# An antibody Fv against a bacterial four-helix bundle

The target is a four-helix bundle protein from bacteria, possibly one domain of a longer chain.

Target sequence: MPQSGGGNIKTYRDLVAWQKAISLAEIVYGATRDFPETERFGLVSQMRRAAVSVPANIAEGHGRGRKAEFRRFLGIARGSLFELQTHAELARRLGWLSGDSLNEVRERCHEVDAVLAGLIRAVDKWTA

Starting Fv: VH: QITLKESGPTLVKPTQTLTLTCTFSGFSISTDDVEFSWIRQPPGKALEWLASITDANLSPYNPSLKSRLTVTKDTSKNQVVLTMTNMDPVDTATYYCAREGGSAFDYWGQGTLVTVSS VL: DIQMTQSPSSLSTSVGDRVTITCRASQDVDKYLAWYQQKPGKAPKLLIYDASKLHSGVASRFSGSGSGTDFTFTISSLQPEDVATYFCQQNDYFHETFGQGTKLEIK

Predicted starting complex, target first:
Amino acid sequence: MPQSGGGNIKTYRDLVAWQKAISLAEIVYGATRDFPETERFGLVSQMRRAAVSVPANIAEGHGRGRKAEFRRFLGIARGSLFELQTHAELARRLGWLSGDSLNEVRERCHEVDAVLAGLIRAVDKWTA
Amino acid sequence: QITLKESGPTLVKPTQTLTLTCTFSGFSISTDDVEFSWIRQPPGKALEWLASITDANLSPYNPSLKSRLTVTKDTSKNQVVLTMTNMDPVDTATYYCAREGGSAFDYWGQGTLVTVSS
Amino acid sequence: DIQMTQSPSSLSTSVGDRVTITCRASQDVDKYLAWYQQKPGKAPKLLIYDASKLHSGVASRFSGSGSGTDFTFTISSLQPEDVATYFCQQNDYFHETFGQGTKLEIK
């Protein structure tokens, strides 16, 4: 059970949301490796783009240095996370993801979403 | 009633590390949703924000000082701790802890004067 | 860094007078500006947040206005207990910065 309050967060790389989002992106690249070649520029490309957008937007929002901008980019990151989940569900229904692979992607997405939502609440307290 | 109380040494020699503790009463910092900052004021000068510690995933630091600053929570003691390395006489100031409510600091401790001198 | 410049740096006026203090930010900080009162030997006390919102328990003679880079703090009718230094502060940026203060005295 995580009980520690914040830490020595000096760059976006120290954010748990970013760390978990990077790990999620790695998982998505693995999960899409065996999709049909005809989908290389279709669902593979879309899923991978959504997955990399999550940590990228977290990092960009942090780098902007403004609380309201950070909040906005966290929202964009969360939108990409929901887009990814939608793509994963479609991939499962089309038979390109196993049930086990879908469950892993979903569990990682829920983990990232929980941390990201907590970060959004923290920033919302600053901007009221 | 919510209160904040700073404690720590009042005299520090140059190059030493300062450790200050803020003790909270009237609420618990054991959850990740408590937000809190360290702010200092040199005698007769403006307030300077040092660092904040927010919900567990975000703790910003003043860019000009961040290599010298660390802020941590000790939830078992309901305390937040500031560590500032390599103290210099220009760091002489009253050090405050404050809680951020909404978009401003609505609860402040009384402050503790820290003098840095040989 | 967002520089916060207050004007005037000091002010001496009479009980009952209207007091106006201005704060200019070096960059746009939207509405995210607060005003504090600090009496000698005491911690700051929050008066105004979000440029114009009165903090709970603060007397209605205090008010604030502005957005972007130019902000105004007003005491509609100065009282003896209002002798203090007043600070503005932006919190739009993670590096929150304070004005240098305006020392208010009674003639």
């Amino acid at each position: 059970m995580p009980q520690s309050g914040g830490g020595n967060i000096k760059t976006y790389r120290d954010l748990v949301a970013w760390q978990k989002a990077i790990s999620l992106a790695e998982i998505v690249y693995g999960a899409t490796r065996d999709f049909p070649e005809t989908e290389r520029f279709g669902l593979v490309s879309q899923m991978r783009r959504a997955a990399v957008s999550v940590p990228a937007n977290i990092a960009e929002g942090h780098g902007r240095g403004r609380k309201a901008e950070f909040r906005r980019f966290l929202g964009i990151a969360r939108g990409s996370l929901f887009e990814l989940q939608t793509h994963a569900e479609l991939a499962r229904r089309l038979g390109w993801l196993s049930g086990d692979s879908l469950n892993e992607v979903r569990e990682r997405c829920h983990e990232v979403d929980a941390v990201l939502a907590g970060l959004i609440r923290a920033v919302d307290k600053w901007t009221a | 009633q919510i209160t904040l109380k700073e404690s720590g040494p009042t005299l520090v020699k140059p190059t030493q590390t300062l450790t200050l503790t803020c003790t909270f009463s009237g609420f618990s910092i054991s959850t990740d949703d408590v937000e809190f900052s360290w702010i200092r004021q040199p005698p007769g000068k403006a307030l300077e924000w040092l660092a904040s510690i927010t919900d567990a995933n975000l703790s910003p630091y003043n860019p000009s000082l961040k290599s010298r600053l660390t802020v941590t929570k000790d939830t078992s003691k309901n305390q937040v701790v500031l560590t500032m390395t390599n103290m210099d006489p220009v760091d002489t100031a009253t050090y405050y802890c404050a809680r951020e409510g909404g978009s401003a600091f609505d609860y402040w401790g009384q402050g503790t004067l820290v003098t840095v001198s040989s | 860094d967002i520089q916060m410049t207050q004007s005037p740096s000091s002010l001496s006026t009479s009980v009952g007078d209207r007091v106006t203090i201005t704060c200019r930010a070096s960059q746009d900080v939207d509405k995210y500006l607060a005003w504090y009162q600090q009496k000698p030997g005491k911690a700051p006390k929050l008066l105004i947040y979000d440029a114009s919102k009165l903090h709970s328990g603060v007397a209605s003679r205090f008010s604030g206005s502005g957005s972007g880079t130019d902000f105004t703090f007003t005491i509609s009718s100065l009282q003896p207990e209002d002798v203090a230094t007043y600070f503005c502060q932006q919190n739009d940026y993670f590096h929150e910065t304070f004005g240098q203060g305006t020392k208010l005295e009674i003639k």

The site combines the target's G65–F70 stretch, where a loop meets a helix, with the C-terminal helix around W126 and an N-terminal loop around K10. Numbering is sequential along each chain, and antibody residues are marked heavy-chain or light-chain. All structures and binding changes here are computed predictions, not laboratory measurements.

## 1. Light-chain N91G

The light-chain N91G swap in CDR-L3 gives a predicted gain and is carried forward. Position 91 hydrogen-bonds to target K67 through its backbone, which glycine can also do. Heavy-chain S103 gains a backbone hydrogen bond with target W126, while heavy-chain N57 leaves target V16. Removing the side chain may let the neighbouring loops settle closer.

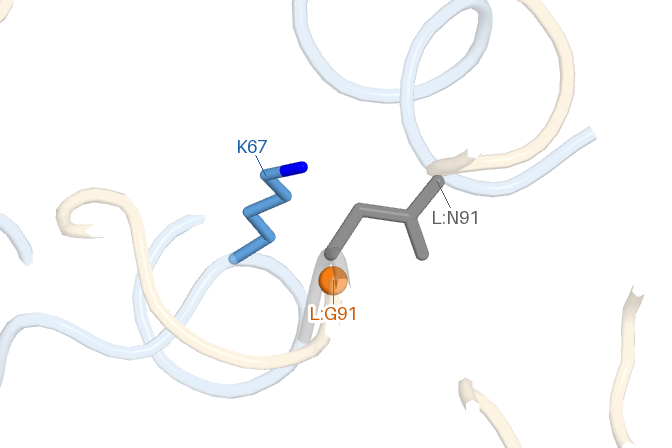
Light-chain N91G is shown near K67, with the old side chain gray, the new residue orange and the target blue. Dashes in these pictures mark polar contacts in a single prediction; the text counts only contacts that most of the models share.

## 2. Light-chain F94W

Predicted affinity decreases sharply with light-chain F94W, also in CDR-L3. Phenylalanine lies against target G65, K67, F70 and W126, and shares a backbone hydrogen bond with G65. The variant cannot be placed reliably on the target, perhaps because tryptophan's double ring is too large for this space.

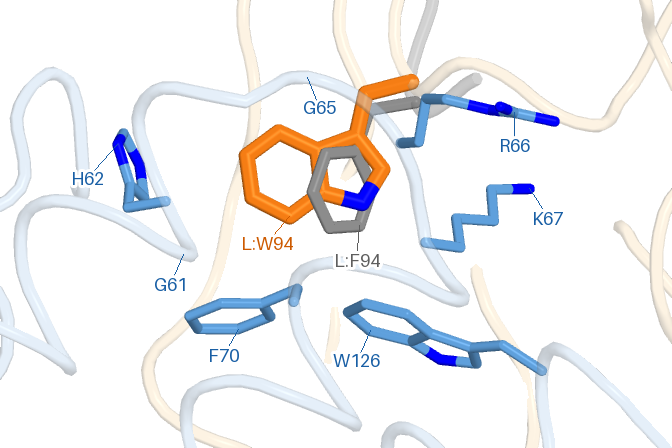
Light-chain F94W is shown among target H62, G65, K67, F70 and W126.

## 3. Heavy-chain S103N

Heavy-chain S103N, in CDR-H3, leaves predicted binding essentially unchanged. Asparagine hydrogen-bonds to target K67, whereas serine made a backbone bond with target W126. The exchange appears even, and serine stays.

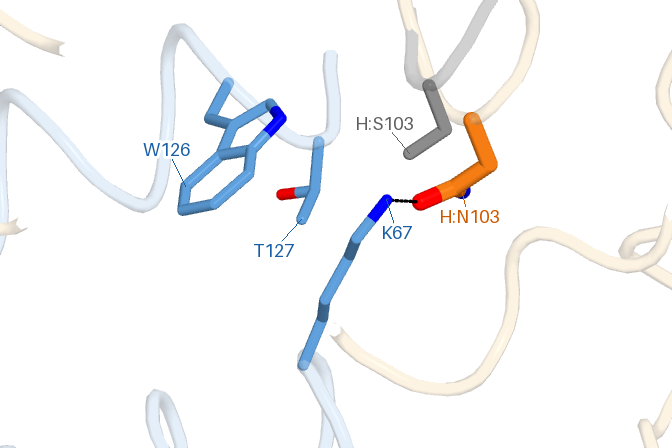
Heavy-chain S103N appears with target K67, W126 and T127.

## 4. Light-chain E96D

A large predicted loss follows light-chain E96D in CDR-L3. Glutamate forms a salt bridge with target K67, while the aspartate variant yields no dependable model of the complex. Aspartate keeps the charge but is one methylene shorter, so reach probably matters.

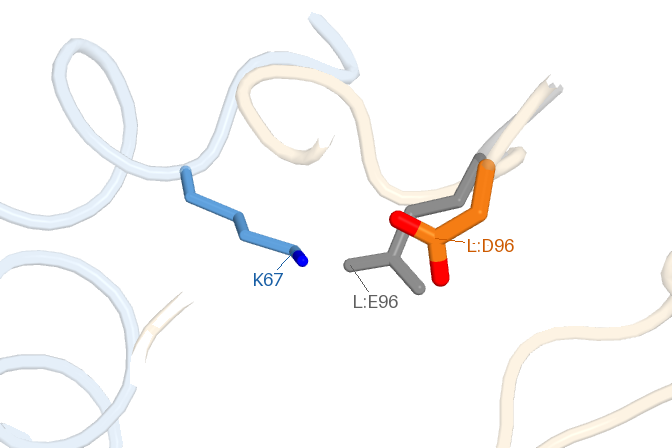
Light-chain E96D is drawn with target K67.

## 5. Heavy-chain G102E

The predicted effect of heavy-chain G102E is about neutral. This CDR-H3 glycine only grazes the target's end, K125 to A128. Glutamate rests against A128, and light-chain F94 adds contact with target R66. These additions bring no evident benefit, and the swap is dropped.

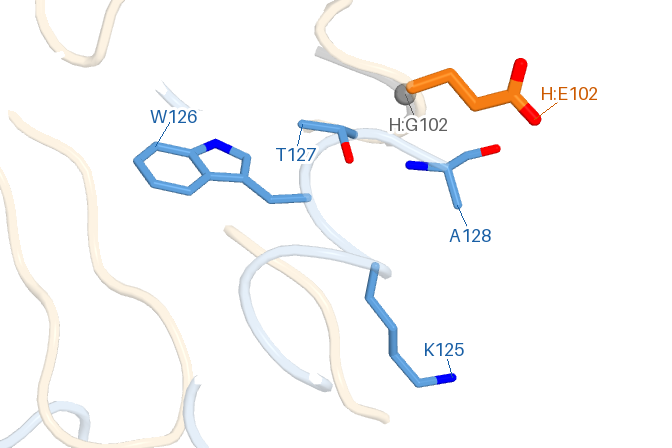
Heavy-chain G102E is shown beside target K125, W126, T127 and A128.

## 6. Heavy-chain S59T

With heavy-chain S59T in CDR-H2, the prediction is roughly level with the best design so far. Serine brushes target G7 and I9, and threonine makes no lasting contact. Little seems to depend on this side chain, which remains serine.

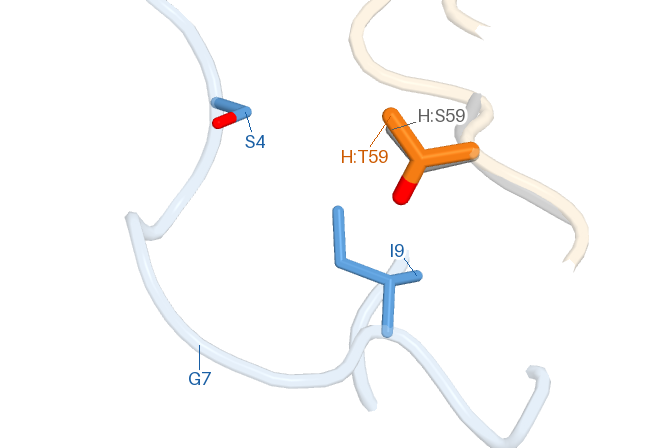
Heavy-chain S59T appears with target S4, G7 and I9.

## 7. Light-chain D92A

Predicted affinity increases with light-chain D92A in CDR-L3, which joins N91G in the best design so far. Alanine gives up a salt bridge to target R66 but preserves the backbone hydrogen bond with target K67. Light-chain Y93 now hydrogen-bonds to R66, and light-chain Y32 meets target T127 and bonds to its backbone. Surface salt bridges often contribute little because water competes for both charges, so the new contacts may outweigh the lost one.

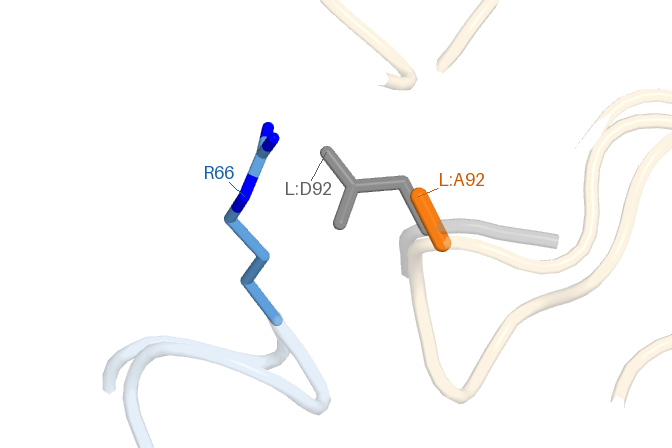
Light-chain D92A is drawn beside target R66.

## 8. Light-chain F94Y

Light-chain F94Y comes out far behind in the prediction. Tyrosine retains the backbone bond to target G65 and contact with G65, K67 and F70, but loses target W126. Heavy-chain E100 also stops resting against W126, as does light-chain Y32 against target T127. The added hydroxyl plausibly suits this largely nonpolar space poorly.

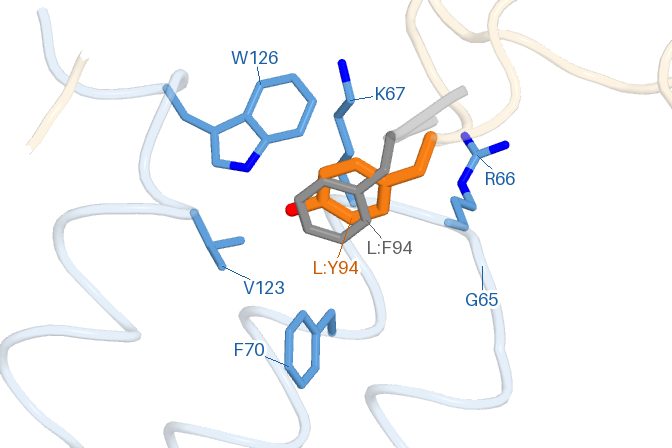
Light-chain F94Y is shown among target G65, K67, F70, V123 and W126.

## 9. Heavy-chain Y61F + light-chain Y93W

Predicted binding is little changed by heavy-chain Y61F + light-chain Y93W, and neither swap is kept. In CDR-H2, phenylalanine extends contact from target K10 to N8 and I9. In CDR-L3, tryptophan still lies against target G65 and R66 but lacks tyrosine's hydrogen bond to R66. The antibody shifts, gaining hydrogen bonds to target G7 and N8 and losing the one from light-chain D28 to R66. These changes may cancel.

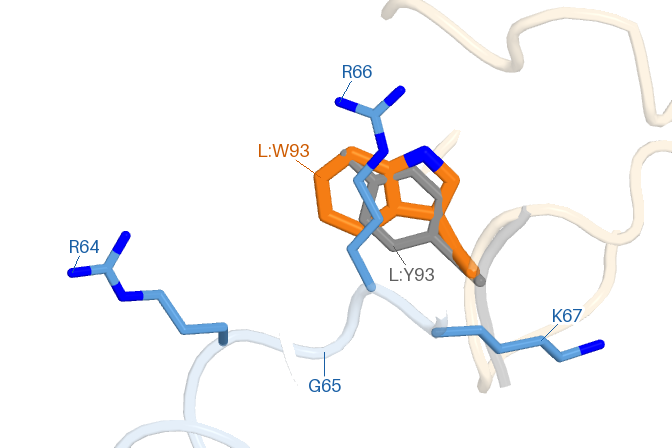
Light-chain Y93W appears with target R64, G65, R66 and K67.

## 10. Heavy-chain L58D

Heavy-chain L58D, in CDR-H2, has a strongly negative predicted effect. Leucine sits against target F70 and W126, whereas aspartate touches target I9 in a shifted complex. Heavy-chain E100 also loses its packing with W126. A short, charged side chain is probably a poor partner for these aromatic rings.

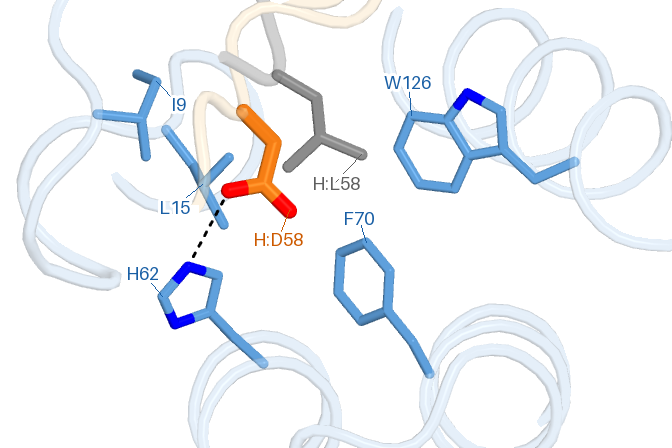
Heavy-chain L58D is drawn with target I9, F70 and W126.

## 11. Heavy-chain G102K + light-chain F94L

Combining heavy-chain G102K + light-chain F94L reduces predicted binding. Lysine reaches target A128. Leucine holds on to target G65 and W126 but loses K67 and F70. Elsewhere, contacts form with target L15 and K67, and a hydrogen bond to target T127 disappears. The missing aromatic ring is a plausible cause, though neither swap is tested alone.

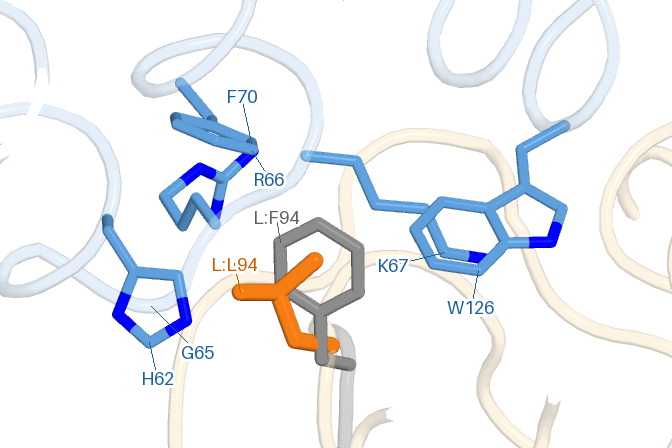
Light-chain F94L is shown among target G65, K67, F70 and W126.

## 12. Heavy-chain L58I + light-chain Y32T

The heavy-chain L58I + light-chain Y32T variant comes out ahead in the prediction and becomes the best design so far. Isoleucine keeps target F70 and W126 and adds L119, while threonine in CDR-L1 gives up tyrosine's contacts with target T127. Heavy-chain S103 gains a hydrogen bond to target K67, and light-chain F94 reaches target H62, although heavy-chain T54 and E100 lose packing with W126. Isoleucine's branching may fit the hydrophobic patch better, but the credit belongs to the pair.

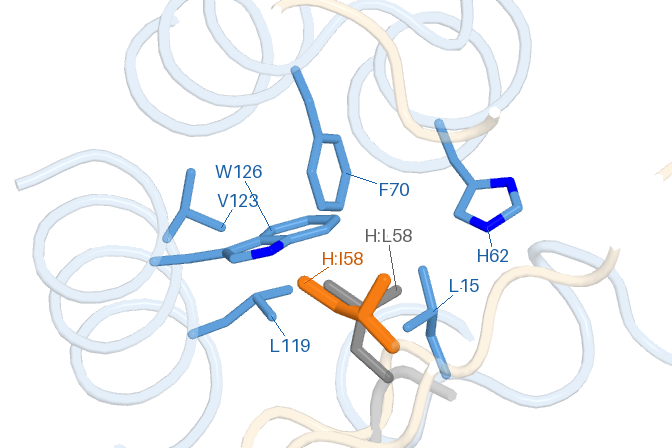
Heavy-chain L58I appears with target F70, L119, V123 and W126.

## 13. Light-chain F94R

Light-chain F94R brings a large predicted loss. Phenylalanine by now touches target H62, G65, R66, K67, F70 and W126. With arginine, no trustworthy placement emerges. A long, positive side chain probably fits badly between aromatic rings and the like-charged R66 and K67.

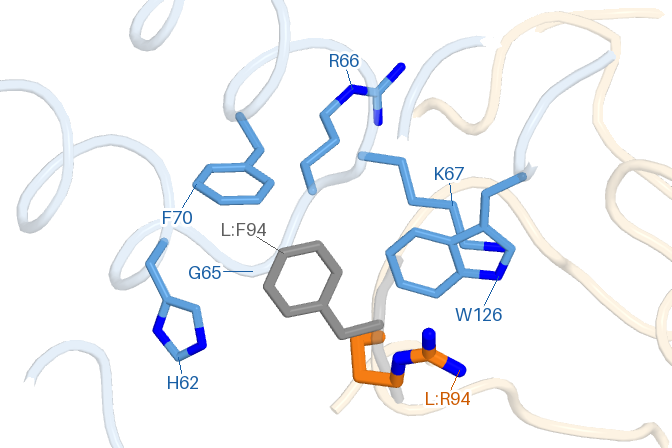
Light-chain F94R is overlaid on the earlier design's pose, with target R66, K67, F70 and W126.

## 14. Heavy-chain P60V + light-chain G91E

Predicted binding is greatly reduced by heavy-chain P60V + light-chain G91E. Beforehand, the CDR-H2 proline rests on target W126 and the glycine backbone bonds to target K67. The variant's placement is too uncertain for contacts to explain the result. Valine might reshape its loop, or glutamate might crowd the acidic groups around K67.

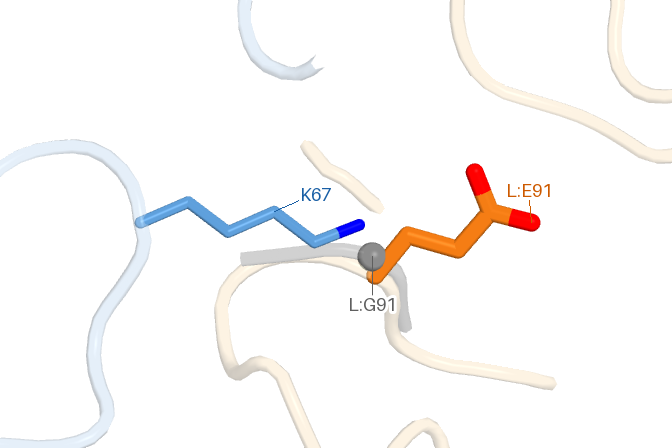
Light-chain G91E is drawn with target K67.

## The final design and what the target favors

The best design overall is variant 12, carrying heavy-chain L58I and light-chain Y32T + N91G + D92A. It comes out far ahead of the start in the prediction, with moderate confidence in its modelled interface.

Final Fv: VH: QITLKESGPTLVKPTQTLTLTCTFSGFSISTDDVEFSWIRQPPGKALEWLASITDANISPYNPSLKSRLTVTKDTSKNQVVLTMTNMDPVDTATYYCAREGGSAFDYWGQGTLVTVSS VL: DIQMTQSPSSLSTSVGDRVTITCRASQDVDKTLAWYQQKPGKAPKLLIYDASKLHSGVASRFSGSGSGTDFTFTISSLQPEDVATYFCQQGAYFHETFGQGTKLEIK

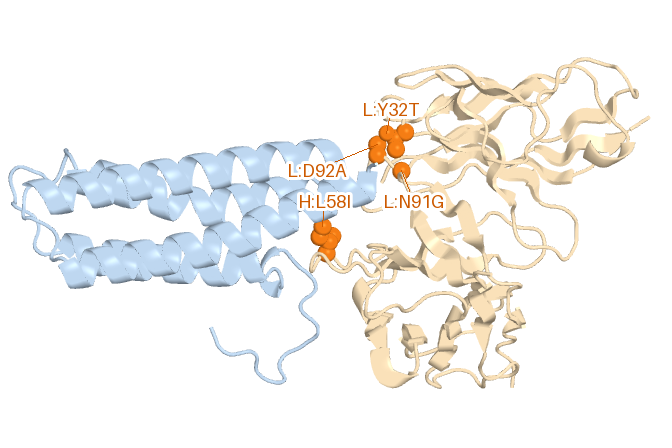
The final complex shows the target in pale blue and the antibody in pale orange, with side chains changed from the start as orange spheres.

The predictions favor nonpolar contact with target F70 and W126, supplied by phenylalanine at light-chain 94 and isoleucine or leucine at heavy-chain 58, with heavy-chain P60 alongside W126. They pair target K67 with glutamates at light-chain 96 and heavy-chain 100, and prefer small residues at light-chain 91 and 92, whose backbones do the bonding. The single swaps tried at heavy-chain 59, 102 and 103 make little predicted difference.

The predictions argue against larger or more polar side chains at light-chain 94, a shorter acid at light-chain 96, and aspartate at heavy-chain 58.